The target is the uncharacterized protein Mb0031 from Mycobacterium bovis.

Target sequence: MVSGSDSRSEPSQLSDRDLVESVLRDLSEAADKWEALVTQAETVTYSVDLGDVRAVANSDGRLLELTLHPGVMTGYAHGELADRVNLAITALRDEVEAENRARYGGRLQ

Starting minibinder sequence: SELIVTFEFEDGRTRTYRLTDGLNHVRDLEAGLYLAFDIDGRVHVLPTEDEFRELLARLREEARAAQ

In silico complex, binder last:
Amino acid sequence: MVSGSDSRSEPSQLSDRDLVESVLRDLSEAADKWEALVTQAETVTYSVDLGDVRAVANSDGRLLELTLHPGVMTGYAHGELADRVNLAITALRDEVEAENRARYGGRLQ
Amino acid sequence: SELIVTFEFEDGRTRTYRLTDGLNHVRDLEAGLYLAFDIDGRVHVLPTEDEFRELLARLREEARAAQ
């Protein structure tokens, strides 16, 4: 499958070979476009930052990063810190789900 | 498939842990924290490893009883 060179070496009339090559090019272009969409989706991340805790997830809702910024040790009892972190994770998961529904029209869910 | 956990300290230092497959907890002695991530993705925060182990045993017991 050769771009400009292939068209130059073919007969001027349409042929079955020309039709097949056109279909193969269309399929290749669709595959490339789909791969680009998948790659973009795999790199999309969502984040929530409450000022004391920051969390990042991918489009599957998997937590990728958790950051505890200075002062959390002195500002919270352990149960309060756990509540803050889980609040951030829950908000993050809800955002991912909402974005997936909006982007894919509810296809996955 | 790794989780990066970062502790930022008041003096500007940071400490970073990479949790790969099969690792679901981190302990930082300077921060005085033990973090564990359960199967639902929730975090449990305890100041000591012994308290964390007791919590894990309780959570597993509760999961069995709910089944």

All structures and changes in binding described here are predictions, not measurements.

If the binder takes the mutations glutamate 10 to histidine, arginine 42 to histidine and valine 45 to leucine, predicted binding is impaired. His10, in a loop, adds a hydrogen bond to the backbone of target Pro70, and His42, in strand 5, stays against target Asn86. Further along that strand, Leu45 keeps target Leu81 and Ala82 but trades His78 for Leu68, while binder Phe37 leaves target Leu66. The longer leucine may fit less well than valine, though its effect is not isolated. The starting design remains the current lead.

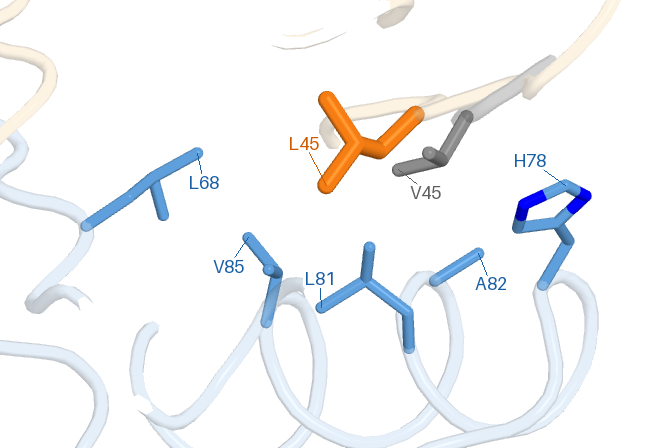
Valine 45 to leucine, with the old side chain in gray, the new one in orange, and target Leu68, His78, Leu81, Ala82 and Val85 in blue. Each close-up shows one of several predicted models, with close polar atoms joined by dashes; a bond that most other predictions lack is treated as absent in the text.

Relative to the current lead, the mutant with threonine 6 to leucine and proline 47 to asparagine probably binds about the same. Leu6, in strand 1, keeps the backbone hydrogen bonds to target Leu66 and Leu68 and reaches Glu65 as well as Thr67. Loop residue Asn47 adds a hydrogen bond to target His78. These gains may be offset by lost nonpolar contacts, including binder Ala31 with target Met73 and binder Phe37 with target Leu66. Neither mutation is kept.

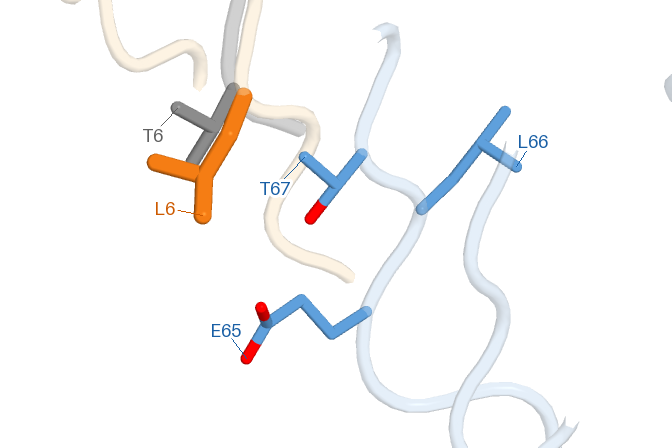
Threonine 6 to leucine, beside target Glu65, Leu66 and Thr67.

Assessed for binding, the mutant with aspartate 21 to glycine, arginine 42 to phenylalanine and glutamate 54 to alanine is predicted to hold the target more strongly than the current lead. Arg42 lay against target Asn86, whereas Phe42 also covers Ile89, and neighboring binder Val43 gains target Ala82. An aromatic ring plausibly suits this partly nonpolar face of the target helix. Binder positions 21, in a loop, and 54, in the helix, have no steady target contact before or after, but may contribute through the fold. This mutant becomes the current lead.

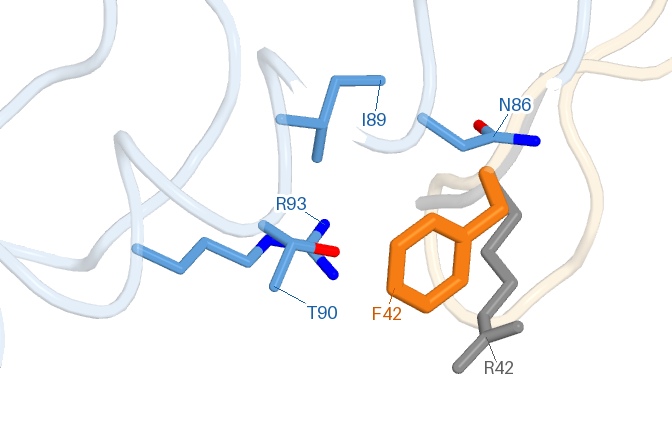
Arginine 42 to phenylalanine, beside target Asn86, Ile89, Thr90 and Arg93.

Provided serine 1 to histidine and leucine 35 to glycine are present, the binder's hold is expected to loosen. His1 rests against target Arg62, which the serine only grazed, while Gly35 in strand 4 loses a marginal contact with target Leu68. The binder shifts, bringing its Leu23 to target Leu63 and Arg93 and giving up contacts with Thr67, Pro70 and Met73. Glycine removes nonpolar bulk and tends to destabilize strands, which could explain the movement. Both mutations are dropped.

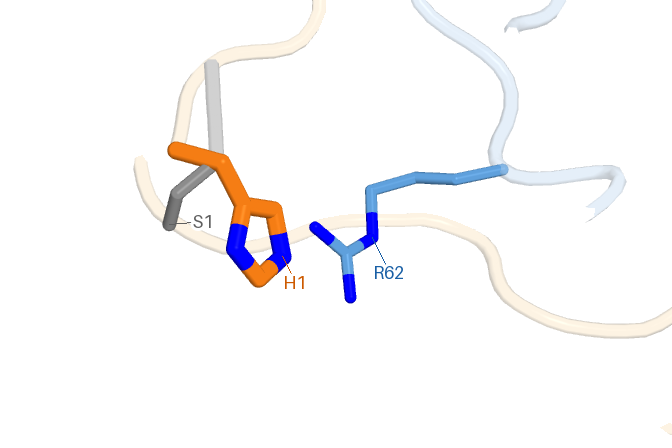
Serine 1 to histidine, beside target Arg62.

With leucine 23 to isoleucine and aspartate 40 to asparagine, the modelled complex strengthens slightly. Both positions lie in binder loops. Residue 23 has no steady target contact in either form, and residue 40 keeps its backbone hydrogen bond to target Arg93 despite losing its charge. The contacts do not explain this small gain. Both mutations join the current lead.

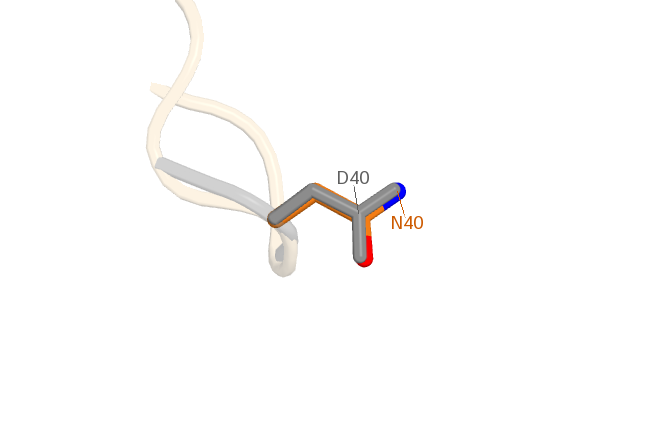
Aspartate 40 to asparagine, with no target residue near enough to be drawn.

If leucine 3 to valine and valine 45 to histidine are introduced, predicted binding is severely impaired. In strand 1, Leu3 spanned target Leu63, Leu64 and Glu65, but the shorter valine reaches only Leu63. His45 has no steady contact where Val45 sat among target His78, Leu81 and Ala82. The binder shifts, and its Asn40 loses the bond to target Arg93. A larger, polar histidine probably suits the valine's site poorly, although either mutation could drive the loss. The current lead stands.

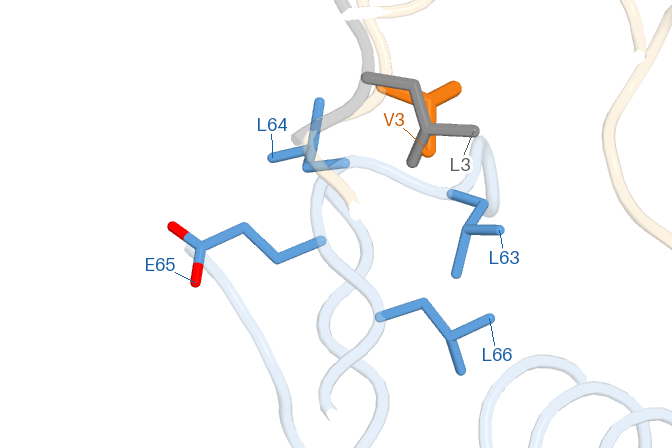
Leucine 3 to valine, beside target Leu63, Leu64, Glu65 and Leu66.

Relative to the current lead, the mutant with glutamate 2 to isoleucine and glycine 41 to threonine probably binds far worse. Binder residue 2 only brushes target Leu64 either way. Thr41, in strand 5, now leans on target Arg93, but the backbone hydrogen bond from binder Asn40 to that arginine disappears. Binder Glu10 and Val43 lose target Pro70 and Ala82, respectively, while binder Leu46 gains target His78 and Leu81. Glycine may permit a backbone shape that branched threonine resists. Neither mutation is carried forward.

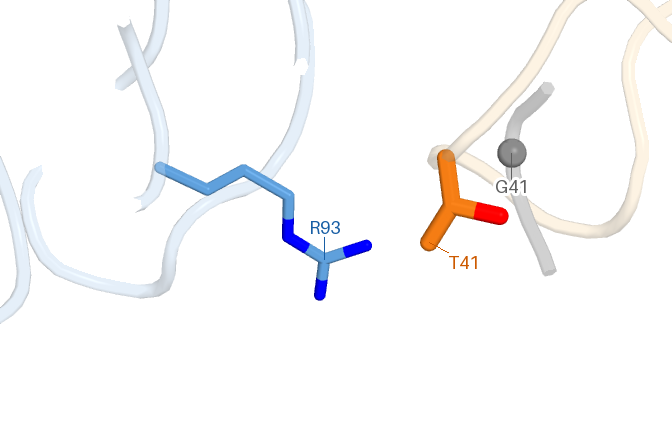
Glycine 41 to threonine, beside target Arg93.

When the mutant with isoleucine 4 to tryptophan and glutamate 8 to tryptophan is assessed, its computed binding is about as strong as the current lead's. Both strand 1 positions keep their backbone hydrogen bonds, Trp4 to target Leu64 and Leu66, and Trp8 to target Leu68. Trp8 still lies against target Thr67 and His69, though without the glutamate's hydrogen bond to His69 or its contact with Pro70. Pairing through the backbone probably explains why such large side chains are tolerated. The current lead is unchanged.

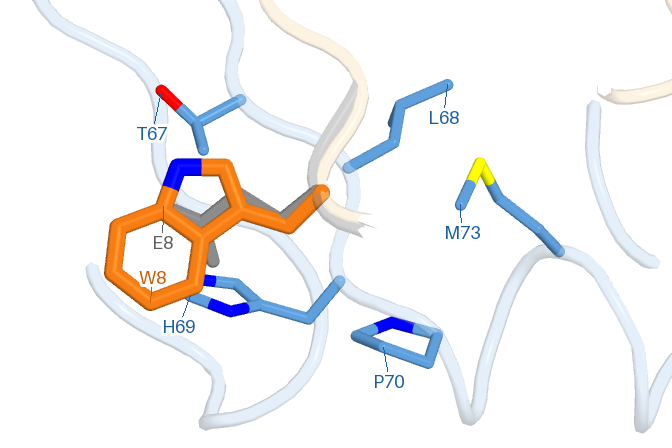
Glutamate 8 to tryptophan, beside target Thr67, Leu68, His69, Pro70 and Met73.

Provided the binder carries isoleucine 4 to glutamate and phenylalanine 42 to asparagine, its hold is predicted to loosen. Glu4 preserves the backbone pairing, although glutamate generally favors strands less than isoleucine does. Asn42 only skims target Asn86 and Arg93 and no longer covers Ile89. Binder Phe7 and Leu33 also lose target Met73, so reduced nonpolar burial is a possible cause. The mutant is set aside.

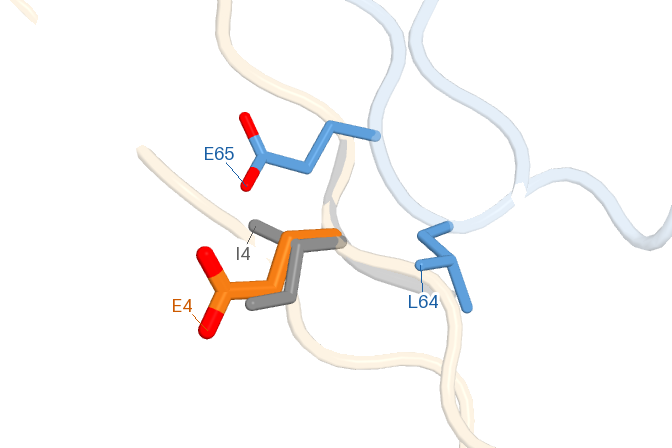
Isoleucine 4 to glutamate, beside target Leu64 and Glu65.

Owing to the combination of glutamate 10 to proline, histidine 25 to tyrosine and phenylalanine 42 to asparagine, the modelled complex weakens greatly. Pro10 keeps target Pro70 but loses Gly71, and binder residue 25, in strand 3, has no steady target contact in either form. Asn42 exchanges the ring's contacts with target Asn86 and Ile89 for a hydrogen bond to Arg93. Nonpolar contacts rearrange, with binder Leu33 leaving target Met73. Proline may strain the loop after strand 1, but its share of the loss is unknown. None of these mutations is kept.

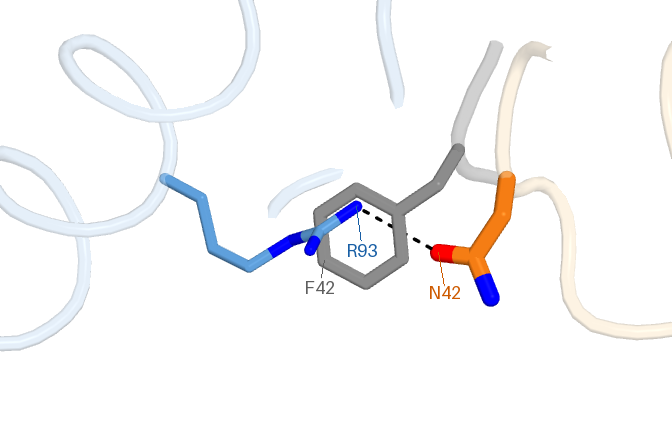
Phenylalanine 42 to asparagine near target Arg93, with the old binder laid onto the new pose.

If leucine 29 to glutamate and phenylalanine 42 to arginine are introduced, predicted binding is essentially unchanged. Binder loop position 29 has no steady target contact with either residue. The restored Arg42 only grazes target Asn86 and misses Ile89, and binder Val45 loses target Leu81. The ring at 42 therefore seems dispensable here, unless Glu29 compensates indirectly. The current lead stays.

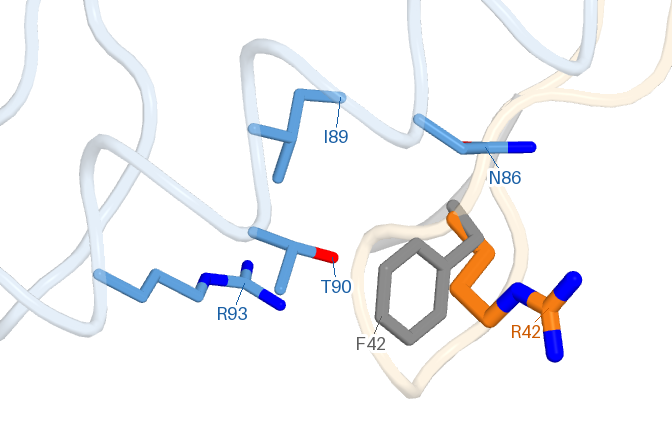
Phenylalanine 42 to arginine, beside target Asn86, Ile89, Thr90 and Arg93.

Relative to the current lead, the mutant with valine 5 to isoleucine and phenylalanine 42 to asparagine probably binds about equally. Ile5, in strand 1, touches target Leu66 as lightly as the valine did, and Asn42 again gives up target Ile89. This suggests that the earlier losses with Asn42 depended at least partly on the accompanying mutations. Neither change is adopted.

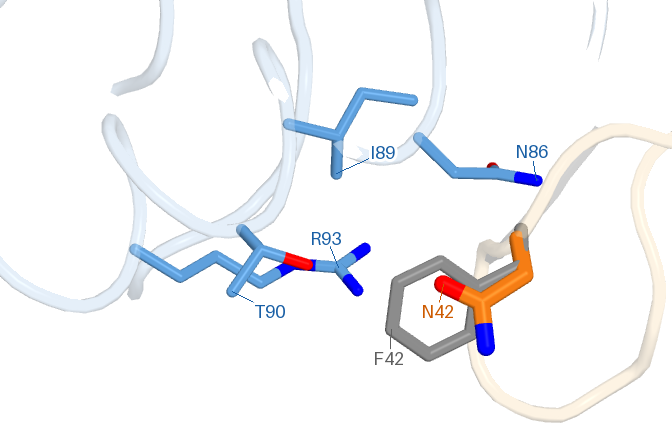
Phenylalanine 42 to asparagine, beside target Asn86, Ile89, Thr90 and Arg93.

Assessed for binding, the mutant with phenylalanine 7 to leucine and glycine 21 to aspartate is predicted roughly to match the current lead. Leu7, in strand 1, meets target Leu68 and Met73 as the ring did, so an aliphatic side chain appears sufficient. The restored Asp21 has no steady target contact. Binder Leu33 loses target Met73 and Leu81 without an evident net cost. The current lead is retained.

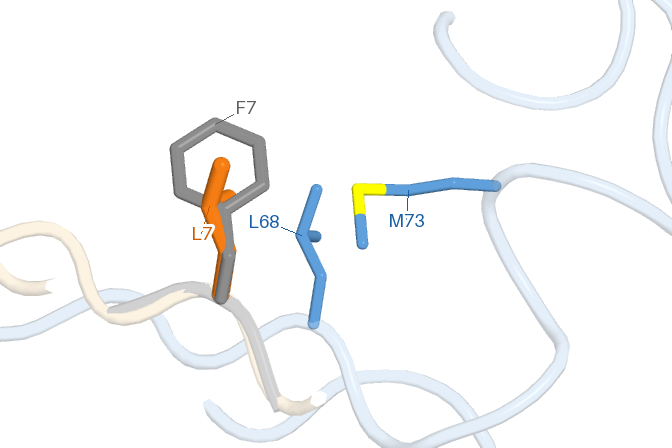
Phenylalanine 7 to leucine, beside target Leu68 and Met73.

Provided phenylalanine 7 to leucine comes with leucine 29 to proline, the binder's hold is expected to tighten. Leu7 again keeps target Leu68 and Met73, and residue 29 still has no steady target contact. Binder Val5 settles against target Leu66, and binder Leu33 trades target Leu81 for Leu68, though binder Gly32 loses its backbone hydrogen bond to target His78. Proline may stiffen its loop and help seat nearby residues, but neither mutation is tested alone. Both are kept in the current lead.

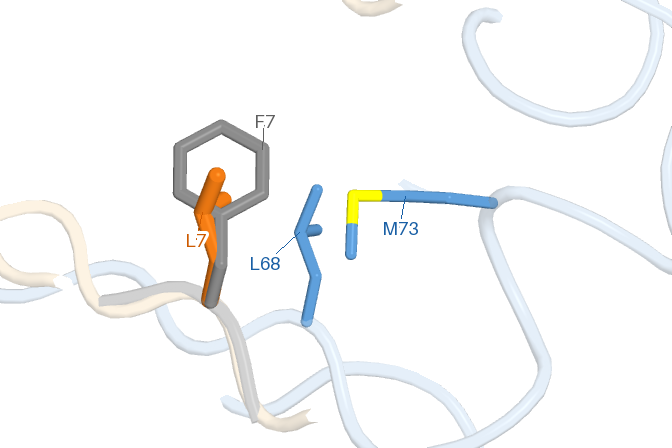
Phenylalanine 7 to leucine, shown with target Leu68 and Met73.

This last mutant is the best design overall, with a confidently modelled interface and far better predicted binding than the start. It carries Leu7, Gly21, Ile23, Pro29, Asn40, Phe42 and Ala54.

Final sequence: SELIVTLEFEDGRTRTYRLTGGINHVRDPEAGLYLAFDINGFVHVLPTEDEFRALLARLREEARAAQ

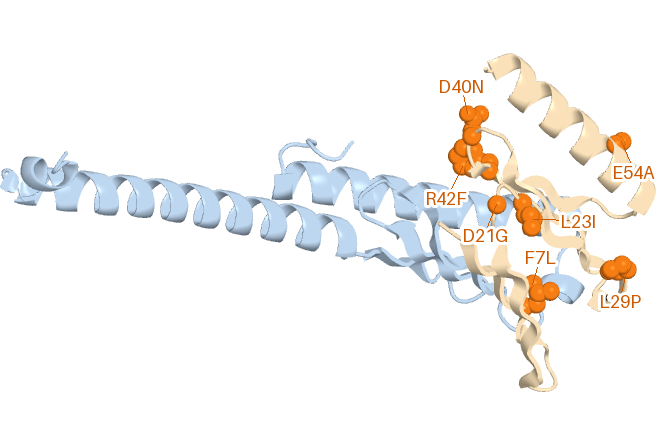
The whole final complex, with the target in pale blue, the binder in pale orange and the side chains that differ from the start as orange spheres.

The predictions favor a binder whose first strand pairs with target Leu64, Leu66 and Leu68 through the backbone of positions 4, 6 and 8, where side chains can vary considerably. The intervening positions suit nonpolar residues: leucine at 3 for target Leu63 to Glu65, valine or isoleucine at 5 for target Leu66, and leucine or phenylalanine at 7 for target Leu68 and Met73.

Along the target helix, they favor compact valines at binder 43, against target Val85, and at binder 45, among target His78, Leu81 and Ala82. Backbone hydrogen bonds run from binder 43 and 40 to target Asn86 and Arg93, respectively. Phenylalanine at binder 42 covers target Ile89 but appears replaceable, and proline at binder 29 may help indirectly. The changes to avoid, each seen only in combination, are a shorter side chain at 3, proline at 10, glycine at 35, threonine in place of Gly41, and a larger or polar residue at 45.